Mutating a minibinder against a Bacteroidota cAMP-binding domain

The target was the cAMP-binding domain of CRP, or of a regulatory subunit of cAMP-dependent protein kinases, from Bacteroidota.

Target sequence: MNHQQTLNRALKGIGDFSQQQSALIGEHCAFLKVNKQETLLAAGQVCNAFLFLLTGACYQFRKTDADPNIIDLHLAGDCVVNQLSFISQQPSNETIAAYENSELLVLTIQSLHRLIALSPAFLQLAKLLQVSTLRAEFYDNAMTPAEKYHRVLDDKPQLIQIFPLKYIASYLKITPETLSRVRAAI

Starting minibinder sequence: EEVYASVTIYLDPDEPLDVDARRRDDGTFVVEVYDGNGRVLAKINPDNEEEAYQLLKDIVALYLRSRLE

Co-folded model of the target and the binder:
């Protein structure tokens, strides 16, 4: 799958883009290779870009004295961004880093403004600024740990294969011990 | 169908931009951007009412920044 096809997958479900419009988005992106554990956005920095993950894996987290507090986990095909920092242009409280060697297409906010100036159709990219309902639901305690885990299996099963148990548990807002018990009972 | 939030932007008085948040008859949501002639320029389908409202606000912010920079 080429970079454009992977970009199109990242844009799926966001809005209706013609083939020409999707190509224009790709033309306004810069390609970036990063090594495992390389920082893409450090806490305290302003998020200036959408990061379309082509290969590899990324994670968004807040550092602690021990294991990181996971905000989000990303696979190829995802768009990675700190939404609040991007729209507000104020410093992020979270860090984004590559979990594996990764390749990305970078769409800066300046390039986004240029696209919008070419056509208001590119305002559809604003959908990427919506925080996933899944993240909100995990904080809400309305779901049991088993329900949270099954939701990941249904929506993003590859996360379980790539990220360690403790990162998955943090993402689900449960303890690793609780997640281990949920997995053993299946 | 129901329009429950709408913003019109007149940065170019000859080319106003309308952003509407609507609930469709089937209970789904849409945010649409129109030109001054009523032509749909962009169409996005948020998952719920709160996302539709936030999306409308984000669209307005992005448009204003793109035109004022």
């Amino acid at each position: 799958m080429n970079h454009q096809q992977t970009l199109n997958r990242a844009l799926k479900g966001i809005g209706d883009f013609s083939q020409q419009q999707s190509a224009l988005i790709g033309e306004h992106c810069a390609f970036l290779k990063v090594n495992k554990q390389e920082t893409l956005l450090a806490a305290g920095q302003v998020c200036n870009a959408f990061l379309f993950l082509l290969t590899g894996a990324c994670y968004q987290f807040r550092k602690t004295d021990a294991d990181p507090n996971i905000i989000d986990l990303h696979l190829a095909g995802d768009c990675v961004v700190n939404q609040l920092s991007f729209i507000s242009q104020q410093p992020s409280n979270e860090t984004i880093a590559a979990y594996e060697n990764s390749e990305l297409l970078v769409l800066t906010i300046q390039s986004l403004h240029r696209l919008i100036a070419l056509s208001p159709a590119f305002l559809q990219l604003a959908k990427l600024l919506q925080v996933s309902t899944l993240r909100a639901e995990f904080y809400d305690n309305a779901m049991t740990p088993a329900e949270k885990y099954h939701r990941v299996l249904d929506d993003k099963p590859q996360l379980i294969q790539i990220f360690p148990l403790k990162y998955i548990a943090s993402y689900l807002k449960i303890t690793p011990e609780t997640l281990s018990r949920v997995r053993a009972a299946i | 169908e129901e329009v429950y939030a709408s913003v019109t932007i007149y940065l170019d008085p000859d080319e106003p931009l309308d952003v509407d948040a609507r609930r469709r008859d089937d209970g789904t949501f849409v945010v649409e951007v129109y030109d001054g002639n009523g032509r749909v320029l962009a169409k996005i389908n948020p998952d719920n009412e709160e996302e539709a409202y936030q999306l409308l606000k984000d669209i307005v912010a992005l448009y204003l920044r793109s035109r004022l920079e």

Every structure and outcome here was predicted by computer, and none was measured at the bench.

1. G36→Q + L55→Q was predicted to bind more tightly than the starting design. On the binder's helix, L55 had rested against target A126, whereas Q55 lay against target K127 and hydrogen-bonded to Q130. K127 also gained a backbone hydrogen bond with binder N45 and switched its salt bridge from binder E51 to D47. Loop position 36 made no lasting contact either way, so a better polar fit at 55 seemed the likelier cause, though it was never isolated. This mutant became the baseline.

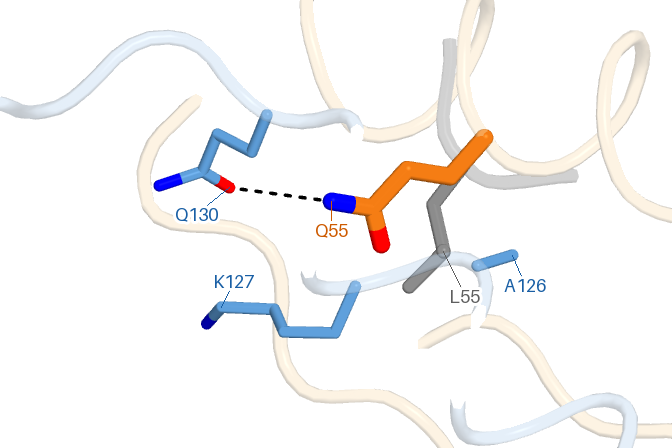
Binder L55→Q beside target A126, K127 and Q130, with the old side chain gray, the new one orange and the target residues blue. Here and below, any dashes link polar atoms that lie close in one sampled model; some don't hold up in repeat predictions, and the text doesn't count them.

2. R65→N + S66→N gave a large predicted loss. Near the end of the binder's helix, R65 had hydrogen-bonded to the backbone of target I87 and leaned on H113, while S66 sat against target H113 and I116. The mutant could not be placed reliably on the target. Asparagine may have been too short to replace arginine, too bulky to replace serine, or both.

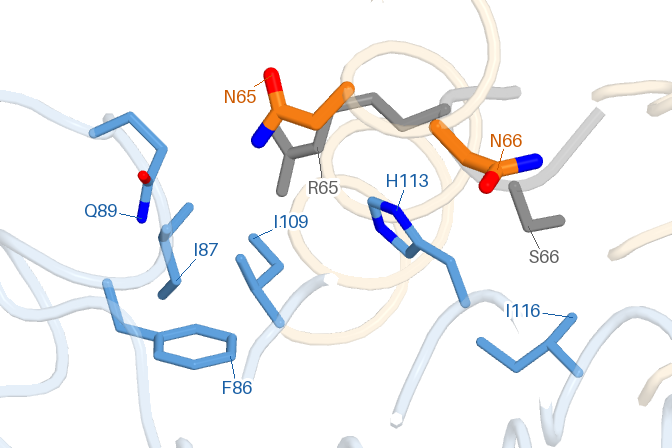
Binder R65→N + S66→N with target residues including I87, H113 and I116.

3. K43→R left predicted binding essentially unchanged and was not kept. On the binder's fourth strand, lysine and arginine alike only grazed target Q124, so exchanging one positive side chain for another presumably altered little.

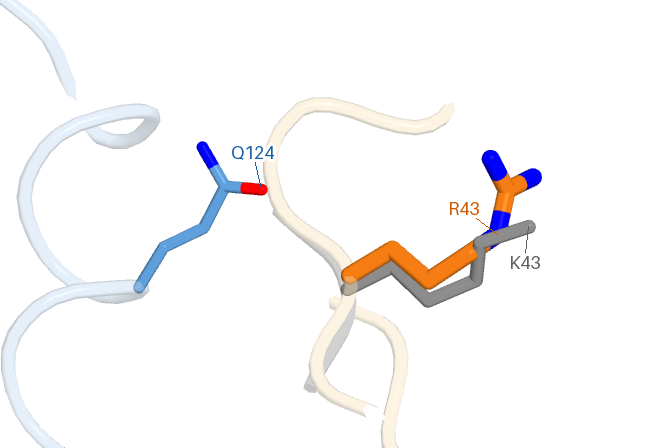
Binder K43→R near target Q124.

4. A61→I outperformed the baseline in silico. Alanine at this helix position had made no persistent contact, but isoleucine reached target I87, already a partner of binder D58 and L62. The larger side chain probably buried more of that hydrophobic patch, and the mutation was carried forward.

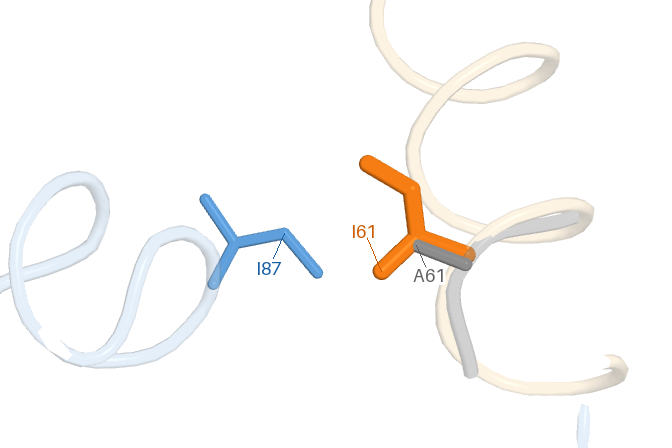
Binder A61→I beside target I87.

5. For D47→H + I59→F, the predicted effect was strongly negative. Binder loop residue D47 had formed a salt bridge with target K127 and hydrogen bonds with Q130, and binder I59 had packed against target L123. No dependable complex emerged for the mutant. Losing the negative charge or crowding L123 with an aromatic ring could each have contributed.

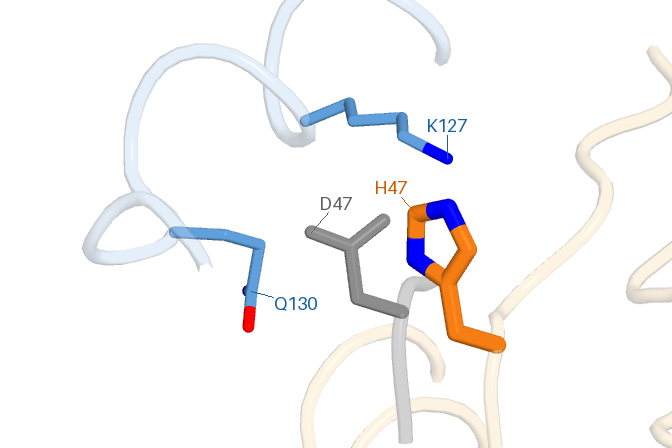
Binder D47→H with target K127 and Q130.

6. I59→M + R65→Y was predicted to bind far more weakly, with no well-defined binding mode. Flexible methionine replaced the branched side chain facing target L123, and tyrosine removed the arginine that had bonded to the backbone of target I87. Both binder positions had already figured in large losses, but always alongside another mutation, so the blame could not be assigned.

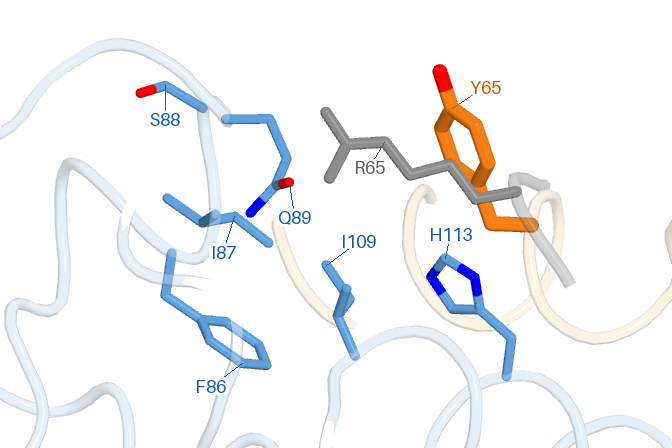
Binder R65→Y, overlaid on the earlier design's pose, with target residues including F86, I87 and H113.

7. L62→V + E69→Q underperformed badly in silico. Binder L62 had nestled among target I87, L112 and A126, and the binder's terminal E69 had hydrogen-bonded to target H113. The mutant's position on the target was uncertain. Valine, being shorter and less comfortable in a helix, may have left that hydrophobic pocket underfilled.

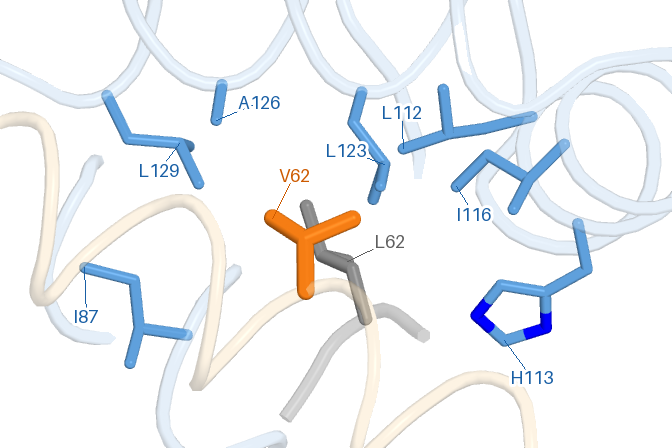
Binder L62→V among target residues including I87, L112 and A126.

8. Y63→N produced a large predicted loss on its own. The tyrosine had extended from the binder's helix to lie against target L123, and without it no convincing complex was found. A small polar amide probably could not cover the leucine as the ring had.

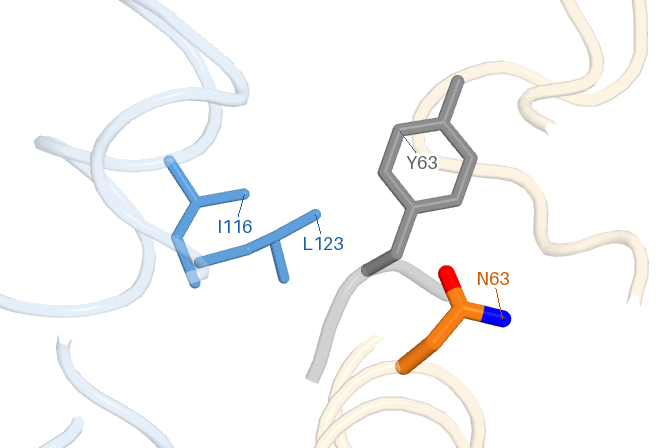
Binder Y63→N with target I116 and L123.

9. P46→L + D58→Y brought a predicted gain and became the new baseline. Binder strand position 46 only brushed target K127 and Q130, before and after. On the helix, Y58 met the same target residues as D58, I87 and L129, and a ring plausibly suited those hydrophobic neighbours better than a carboxylate, although neither mutation was tried alone. Binder Q55 gained a hydrogen bond to the backbone of target A126. Binder D47 lost its salt bridge and hydrogen bonds to target K127 and Q130, suggesting that they were dispensable here.

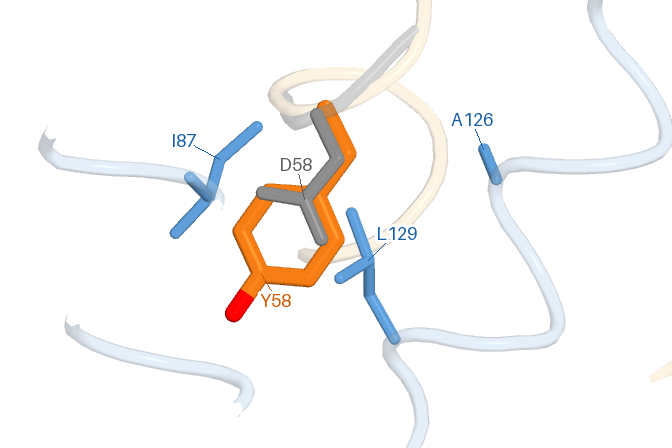
Binder D58→Y with target I87, A126 and L129.

10. K43→R + S66→Y was predicted to bind more weakly. Binder R43 made a backbone hydrogen bond with target Q124, while Y66 kept target H113 but exchanged I116 for A117. Binder L11 and L17 came into contact around target P120, yet binder Y63 lost its packing with target L123, as did R65 with H113. The bulky ring may have tilted the binder off its former seat.

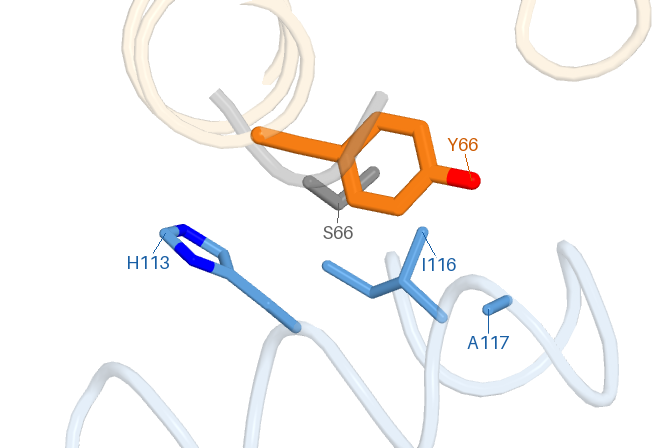
Binder S66→Y with target H113, I116 and A117.

11. K43→A + Y63→L had a negative predicted effect. Binder A43 stayed at the fringe near target Q124, and L63 still touched target L123, so the contacts offered no clear explanation. The loss was milder than with asparagine at 63, consistent with leucine partly standing in for the ring, though A43 may also have mattered.

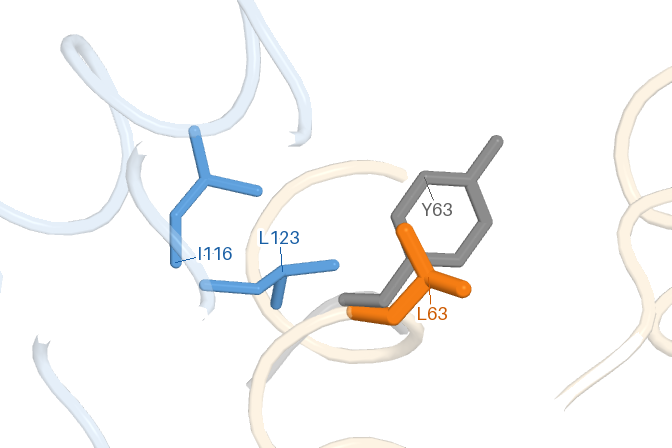
Binder Y63→L with target I116 and L123.

12. A42→G + S66→Y fell far below the baseline in silico. Binder A42 had skimmed target P120, A121, L123 and Q124, of which glycine retained only Q124, and its flexibility may have loosened the strand. Binder Y66 again met target H113 and A117, with the same gains at binder L11 and L17 and losses at Y63 and R65.

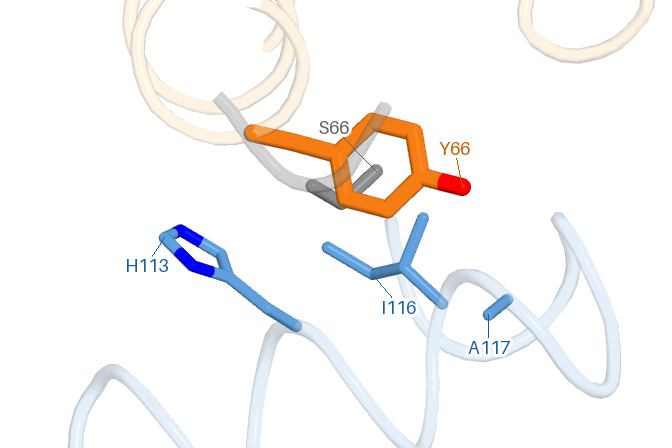
Binder S66→Y, from the double mutant, beside target H113, I116 and A117.

13. S66→Y alone was predicted to bind much more weakly. It reproduced the rearrangement seen in both double mutants, so tyrosine was sufficient to cost binder Y63 and R65 their packing. Space beside target H113 and I116 appeared too limited for a ring. Why the loss had been smaller with R43 was unclear, though that mutant's extra backbone hydrogen bond may have helped.

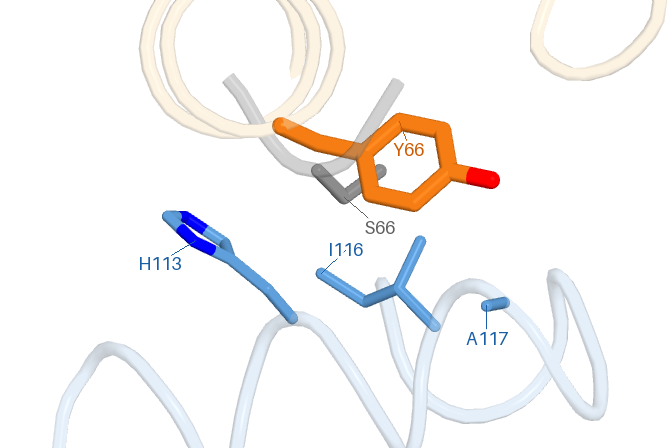
The single binder mutation S66→Y with target H113, I116 and A117.

14. E69→Q was about neutral in silico, and the baseline stood. The hydrogen bond to target H113 gave way to a glancing contact at no evident cost. That pointed to L62→V as the likely source of the large loss in mutant 7.

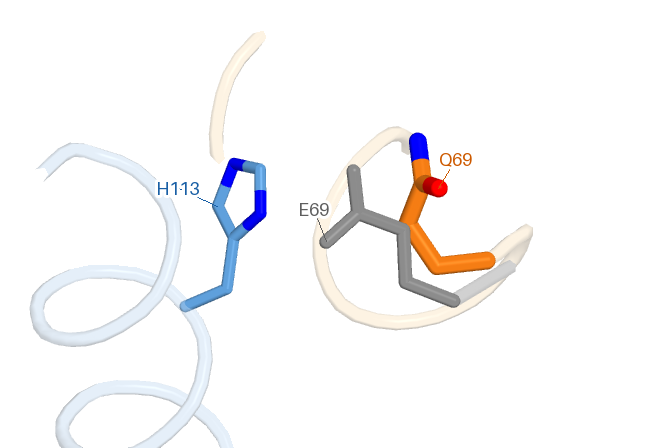
Binder E69→Q near target H113.

15. V33→I led to a predicted loss. From the binder's third strand, both side chains lay against target L123, and binder L17 even gained a contact with target P120. The contacts did not account for the result, though the extra methyl group may have crowded a snug site.

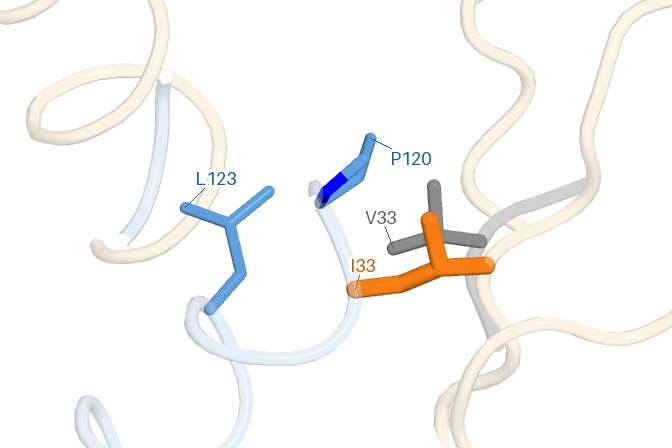
Binder V33→I with target P120 and L123.

16. K43→R, tried on the current baseline, again made no appreciable difference to predicted binding and was dropped. Either side chain barely reached target G15 and Q124, as expected of a peripheral position.

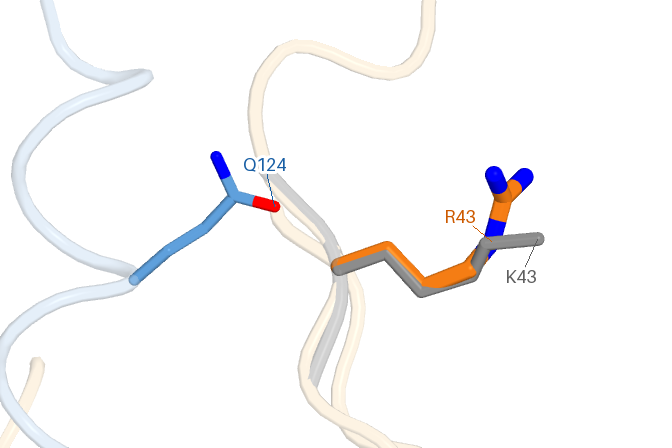
Binder K43→R beside target Q124.

The best design overall was mutant 9, carrying G36→Q + P46→L + L55→Q + D58→Y + A61→I. It was predicted to bind far more tightly than the starting design, with a confidently modelled interface.

Final sequence: EEVYASVTIYLDPDEPLDVDARRRDDGTFVVEVYDQNGRVLAKINLDNEEEAYQQLKYIVILYLRSRLE

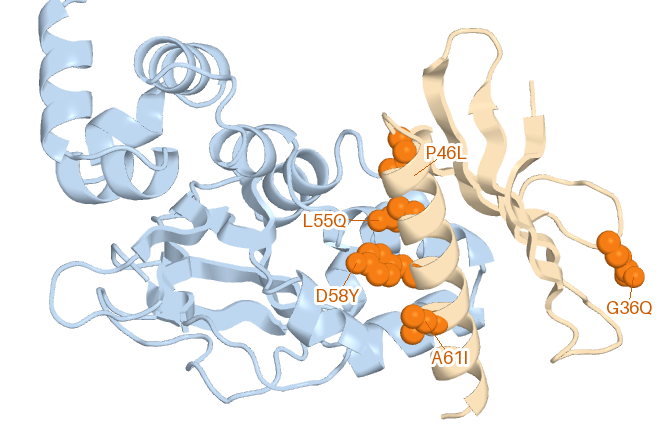
The whole final complex, with the target pale blue, the binder pale orange and side chains that differ from the start as orange spheres.

The predictions favored a binder helix presenting hydrophobic side chains to two neighbouring target patches. Binder Y58, I61 and L62 gathered around target I87, while I59 and Y63, joined by strand residue V33, covered target L123. Polar groups flanked these patches: binder Q55 bonded to target Q130 and the backbone of A126 and K127, and the long R65 reached the backbone of target I87. Binder L41, I44 and N45 added strand contacts along target P120, Q124 and K127.

Single mutations most directly supported isoleucine at binder position 61, tyrosine at 63, small serine at 66 and valine at 33, whereas the preferences at 55, 58, 59, 62 and 65 rested on paired changes. The predictions argued against bulk at 66 or 33, a small polar residue at 63, and probably shortening L62 or replacing R65. Conservative swaps at 43 and 69 offered no computed benefit.